User: What chemical problem does a minibinder face on FliS, the flagellar secretion chaperone from a Syntrophomonadaceae bacterium?

Model: The largely helical site mixes greasy side chains with charged and polar ones, so a binder must cover the former without stranding the latter. All structures and binding effects here are computed, not measured.

User: The target is MNMSARVYDQYRRTAIETVSPGKLLIMLYDGAIKNINTAIAAINNKDFNGAHNDIIKTQDIIVELMSTLNMDYDISKNLYSLYDYMMNRLIEANLNKDTAILEEVGGFLRELRDTWDQVVKQQGNTTSRTSAASLSVKG

The starting binder, our first working design, is QEELSEEELEAILKALSKEGGDAMDQITELVEEDDTDEDEEEEAVDAFEEALRNAFGGGEDLEELVRILIRFVKILLRGQFAMAKRRKQ

Predicted starting complex, target first:
């Protein structure tokens, strides 16, 4: 039996906890990024209630991201700390209607999203990789 | 290439994750000292990236995992610098 078949079986067991973990994570990041961009636009148009709602939606997605982490991996502790930092920054952004903070949080989200996208593309080239999924979606 | 057992792959993934976590711990300690500046932060990230490539970058399959880990660690290290900067304010 070759390596691809063994790793594929591991991927399937991991997927019991999530369906298409790389794609689901990208969708969560894209949703958070959209809400950030909409909040920035709302602030620029002085729609502060709209910005509040968009920031809250962003926080809800980050909580979902935090709940999917597999804490058996040491790097997941650091990713959790970054998510927690983003949550606190979003509180301040919402209080002050500060678009620079929203840009900072959006920057982290876009970089994380792009890194997971590399994992999805790499999985398309080989079916034997589960490392990025393991960092984000195992419990 | 060689066949990796499920246990060997898991051990490699945990070791790579451990190296990333250790780097984050070291940087956190460095930034909590008052003698770290912003240029030093960027150099620490680059030096860590090179060290990780030297330690793990020998196999084709392993090199791809290392590359992905390096991207995550760089994002997380920038987050740690941002957190430390705000604690000093």
């Amino acid at each position: 039996m070759n390596m691809s078949a063994r790793v594929y079986d591991q991927y399937r067991r991991t997927a019991i906890e999530t369906v298409s973990p790389g794609k689901l994570l990208i969708m969560l990041y894209d949703g958070a990024i959209k809400n950030i961009n909409t909040a920035i636009a709302a602030i620029n148009n002085k729609d502060f209630n709209g910005a509040h709602n968009d920031i809250i939606k962003t926080q809800d997605i980050i909580v979902e991201l935090m709940s999917t982490l597999n804490m058996d991996y040491d790097i997941s502790k650091n990713l959790y700390s970054l998510y927690d930092y983003m949550m606190n920054r979003l509180i301040e952004a919402n209080l002050n209607k500060d678009t620079a903070i929203l840009e900072e949080v959006g920057g982290f989200l876009r970089e994380l999203r792009d890194t997971w996208d590399q994992v999805v593309k790499q999985q398309g080239n080989t079916t034997s990789r589960t490392s990025a999924a393991s960092l984000s979606v195992k419990g | 290439q060689e066949e990796l057992s499920e246990e060997e792959l898991e051990a490699i993934l945990k070791a790579l994750s451990k190296e990333g976590g250790d780097a984050m711990d070291q940087i956190t300690e460095l930034v909590e000292e008052d003698d770290t500046d912003e240029d030093e932060e960027e150099e620490a990230v680059d030096a860590f990236e090179e060290a990780l490539r030297n330690a793990f970058g020998g196999g084709e399959d392993l090199e791809e995992l290392v590359r992905i880990l390096i991207r995550f660690v760089k994002i997380l290290l920038r987050g740690q610098f941002a957190m430390a900067k705000r604690r000093k304010q």

Do E10R and K18L together tend to improve or spoil binding?

Model: They are predicted to spoil it badly. In binder helix 1, Glu10 hydrogen-bonds to target Tyr73, and Lys18 grazes target Asp74. The candidate has no reliable pose, so neither edit can be singled out.

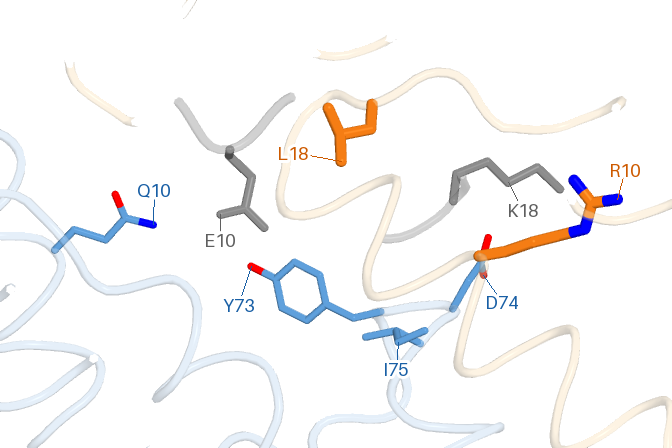
E10R and K18L overlaid on the earlier pose near target Tyr73 and Asp74, with old side chains gray, new ones orange and target residues blue. The close-ups each come from a single predicted structure, whose polar contacts are dashed; the text follows the consensus of the predictions, so the two can differ.

User: What do L13E and F72L do to complex formation?

Model: It is predicted to be disfavoured, with no dependable pose. Binder Leu13 brushes target Tyr73, while Phe72, in helix 3, rests on target Leu112 and Thr115. Adding charge and shrinking an aromatic side chain could each weaken nonpolar contact.

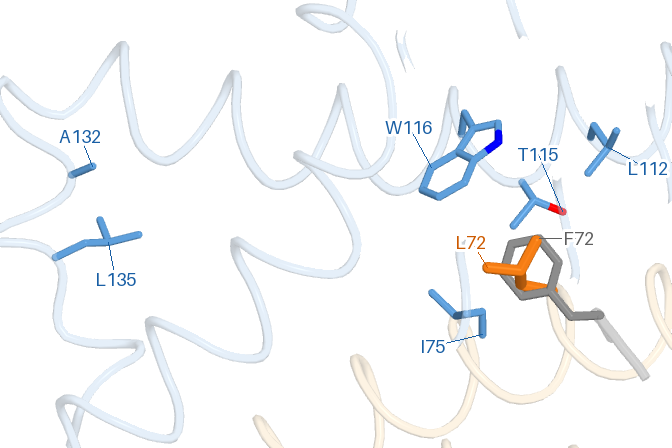
F72L with target Leu112, Thr115 and Trp116.

User: Is I68V with R78I an improvement over the working design?

Model: No, it is a large predicted step backward, and its placement is uncertain. Binder Ile68 lies against target Val119, and Arg78 forms a salt bridge with target Glu111. Valine has less reach, and isoleucine cannot pair with an acid.

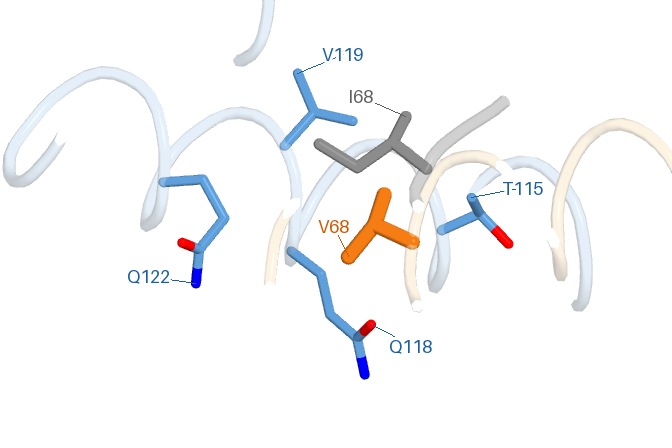
I68V with target Gln118, Val119 and Gln122.

User: How does the candidate with I75V and A82S fare?

Model: Far worse in the prediction, which finds no convincing pose. Binder Ile75 sits against target Glu111 and Leu112, and Ala82 against target Tyr85. One edit removes a carbon and the other adds a hydroxyl, so both may erode hydrophobic packing.

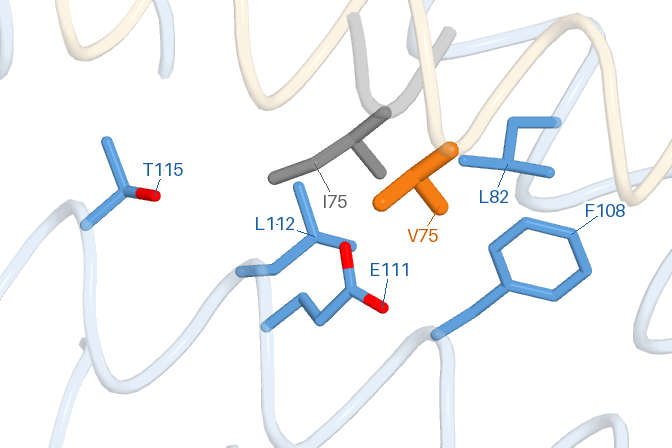
I75V overlaid on the earlier pose, near target Glu111 and Leu112.

User: Would S17R and R86N hurt how the binder sticks?

Model: Yes, they are predicted to hurt greatly. Binder Ser17 nestles against target Tyr73 and Ile75, hydrogen-bonding to the backbone of Asp74 and Ile75. Binder Arg86 lies on target Tyr85 and Arg89 and pairs with Glu92. Arginine may crowd the serine's place, but no trustworthy pose emerges to show it.

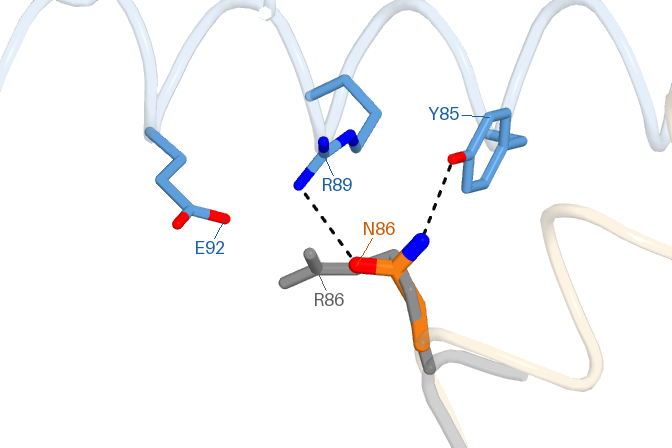
R86N with target Tyr85, Arg89 and Glu92.

User: Do S17M and D61R help or harm binding?

Model: They seem to do neither in the model, so the working design stays. As the pose shifts, binder Met17 keeps the packing but loses the backbone hydrogen bonds. Binder loop residue 61 trades a salt bridge with target Arg129 for contact with Thr126. These polar bonds may be dispensable, or their loss offset.

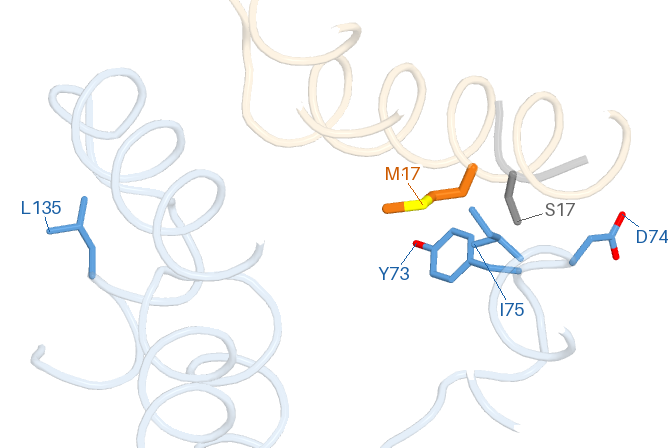
S17M with target Tyr73, Asp74 and Ile75.

User: What is the effect of R71A and R86E on complex formation?

Model: They are predicted to leave it about unchanged, though the pose moves. Binder Ala71 gives up arginine's hydrogen bonds to target Thr115 and Gln118. Binder Glu86 now pairs with target Arg89 but lies near Glu92, so either charge here meets one partner and one like charge. Neither edit is kept.

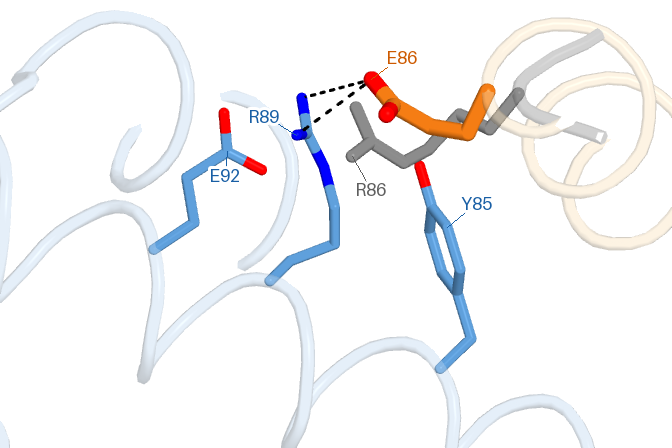
R86E with target Tyr85, Arg89 and Glu92.

User: Does E6D with R86H improve on the working design?

Model: Yes, it is a predicted improvement, and both edits carry forward. Binder residue 6 has no stable contact before or after. In a shifted pose, binder His86 still lies on target Tyr85 and Arg89, with neither salt bridge nor repulsion. A mostly neutral ring may suit this mixed-charge patch, though its share is not isolated.

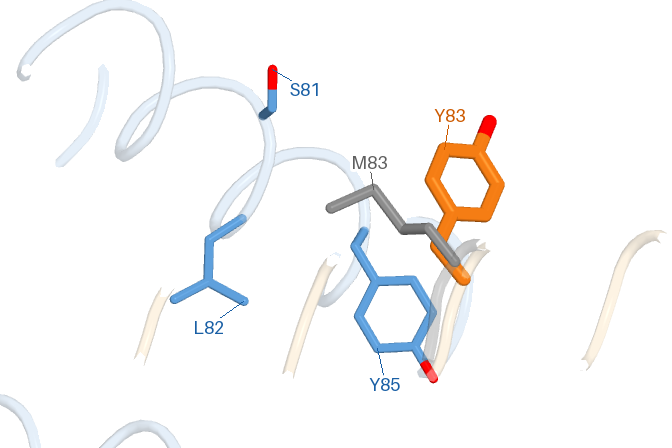
M83Y, a separate edit from the starting design, with target Ser81, Leu82 and Tyr85.

User: And how does M24A with M83Y fare, made from the starting design as a candidate preceding that one?

Model: It is predicted to fare worse than the start, without a settled pose, and is dropped. Binder Met24 leans on target Asn78, and Met83 on target Ser81 and Tyr85. Alanine may fall short, and tyrosine may fit less readily than flexible methionine.

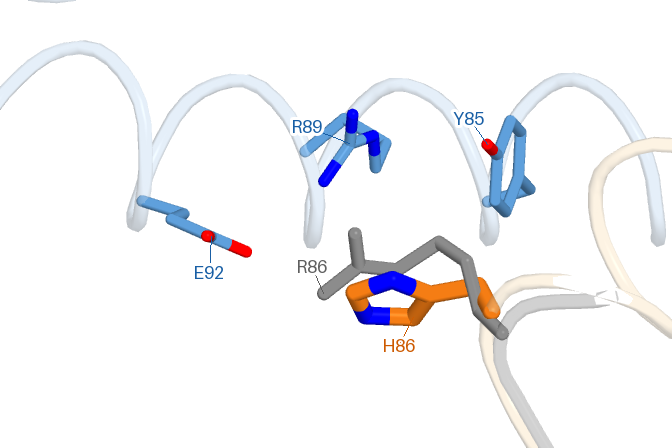
R86H with target Tyr85, Arg89 and Glu92.

User: Would G20M and L65N hurt the working design, which now has Asp6 and His86?

Model: No, they should help greatly, and both are kept. Binder Gly20 hardly reaches target Ile75, whereas Met20 packs against Ile75 and Asn78, plausibly filling empty space. Binder Asn65 brushes target Gln122, where leucine had no lasting contact. The pose shifts: binder Leu13 replaces Lys14 and Ser17 against target Tyr73, and Ser17 loses its bond to Asp74.

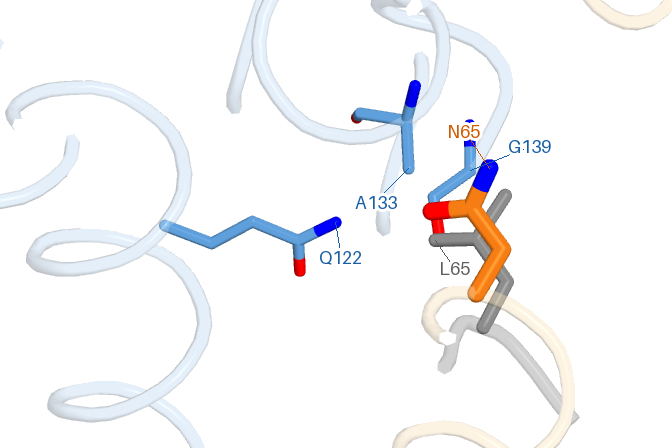
L65N with target Gln122 and Ala133.

User: Do L69I and R78H tend to improve or spoil binding?

Model: They are predicted to spoil it. Binder residue 69 makes no steady contact either way. Binder His78 only skims target Phe108, forfeiting the Glu111 salt bridge. That loss may outweigh new packing by binder Phe72 and Leu76 on target Leu135 and Ile75, respectively.

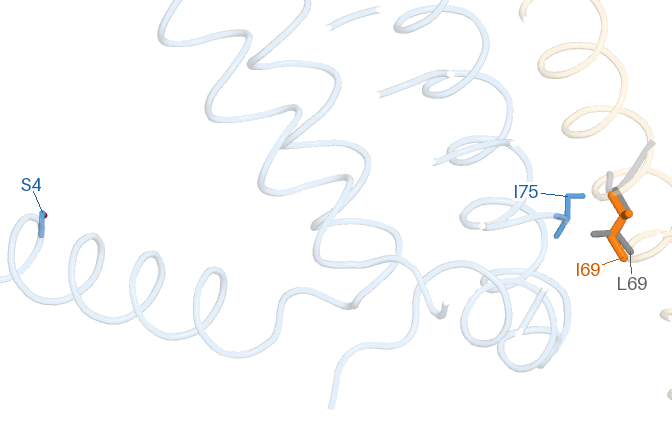
L69I with target Ser4 and Ile75.

User: What do N65A and L69M do to complex formation?

Model: It is predicted to be strongly disfavoured. Binder Ala65 loses the light touch on target Gln122, and Met69 gains nothing. The pose shifts, and binder Leu13 leaves target Tyr73. These small contact changes do not readily explain so large a drop.

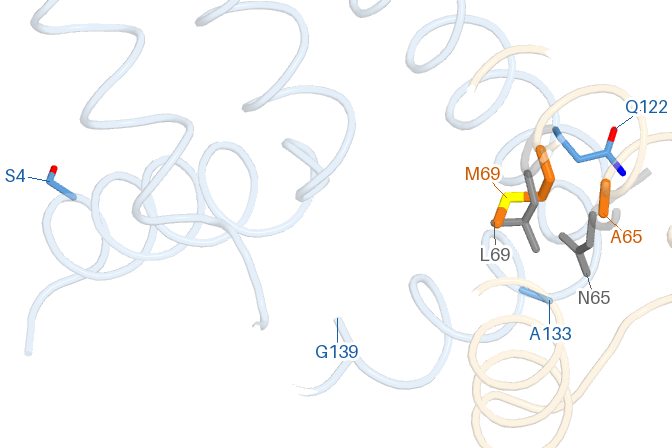
N65A and L69M with target Ser4, Gln122 and Ala133.

User: Is L69F with R78H an improvement?

Model: No, it is a large predicted step backward. Binder Phe69 and Leu76 reach target Ile75 in a shifted pose, while His78 again lacks the salt bridge. The earlier His78 candidate falls less, suggesting that phenylalanine suits position 69 less than isoleucine despite its added contact.

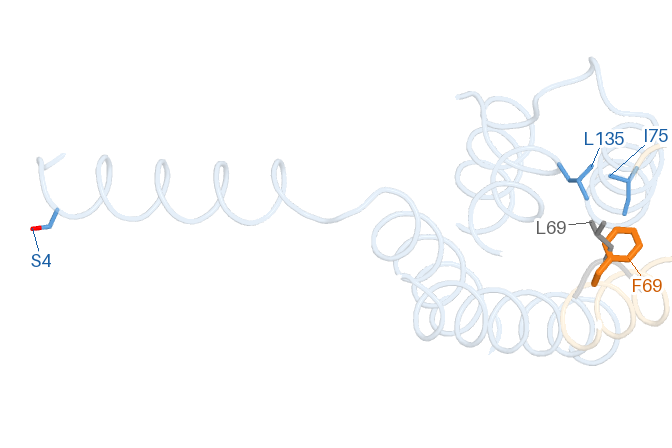
L69F with target Ile75 and Leu135.

User: How does R78I with G79L fare?

Model: Far worse, by prediction, with no credible pose. Binder Arg78 again loses its charge. Binder Gly79 sits just within reach of target Leu82 and Phe108, where leucine may not have room.

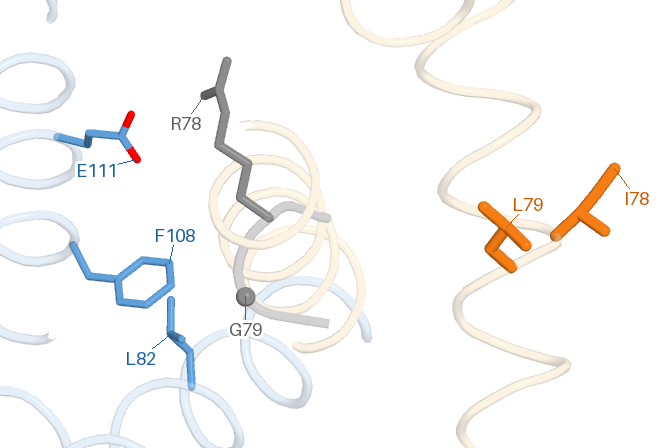
R78I and G79L overlaid on the earlier pose, near target Leu82, Phe108 and Glu111.

User: Would E64H and R71S hurt binding?

Model: No, they should help, and both join the working design. Binder His64 rests on target Gln122 as glutamate did. Binder Ser71 just touches target Thr115, shedding arginine's packing on Asp114, Thr115 and Gln118 and its hydrogen bonds. Binder Met83 leaves target Ser81, but Asp6 and Leu9 gain contact with target Thr130, which may account for the benefit.

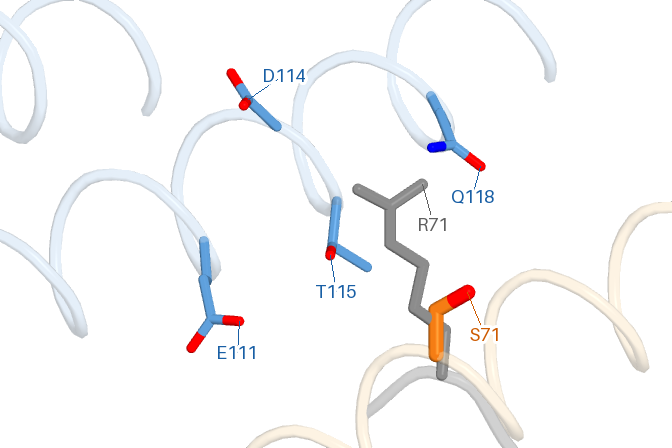
R71S with target Asp114, Thr115 and Gln118.

User: Do S17M and D37S improve or spoil binding?

Model: They are predicted to spoil it badly. Binder Met17 packs on target Ile75, which serine only grazes, and loop residue 37 stays clear of the target. The pose shifts, and although binder Leu76 and Met83 gain packing, Asp6 and Leu9 lose target Thr130 and Ser131. The earlier Met17 candidate is neutral, so context or the accompanying edit probably matters.

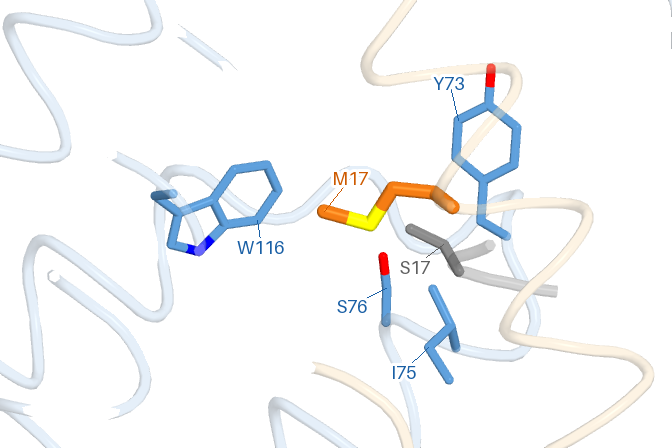
S17M with the old binder overlaid on the new pose, near target Tyr73 and Ile75.

User: Which design is best overall?

Model: The one carrying E6D, G20M, E64H, L65N, R71S and R86H. It is predicted to bind far better than the start, with a confidently modelled interface.

Its sequence is QEELSDEELEAILKALSKEMGDAMDQITELVEEDDTDEDEEEEAVDAFEEALRNAFGGGEDLEHNVRILISFVKILLRGQFAMAKHRKQ

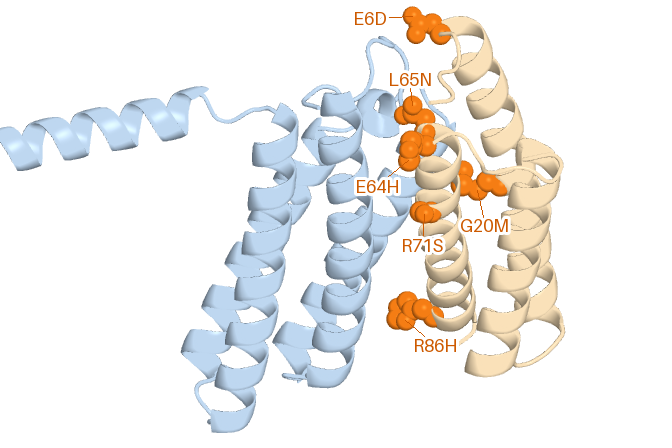
The whole final complex, with the target pale blue, the binder pale orange and changed side chains as orange spheres.

User: What does this target want from a binder?

Model: The predictions favor a nonpolar face on binder helix 3. Ile68, Phe72 and Ile75 cover the target around Leu112, Thr115 and Val119, Leu76 meets Leu79 and Leu82, and Ala82 and Met83 meet Tyr85. From helix 1, Leu13, Met20 and Met24 cover target Tyr73, Ile75 and Asn78.

The favored polar contacts join binder Arg78 to target Glu111, Glu10 to Tyr73, Asp6 to the loop around Arg129, and Asn65 to the Ala132 backbone. Histidine appears suitable at binder positions 64 and 86, and position 71 can be small.

Since edits come in pairs, individual preferences remain inferences. The predictions argue against shrinking the nonpolar core, removing Arg78, replacing Leu69, or adding bulk at Gly79 or, in the best design, Ser17.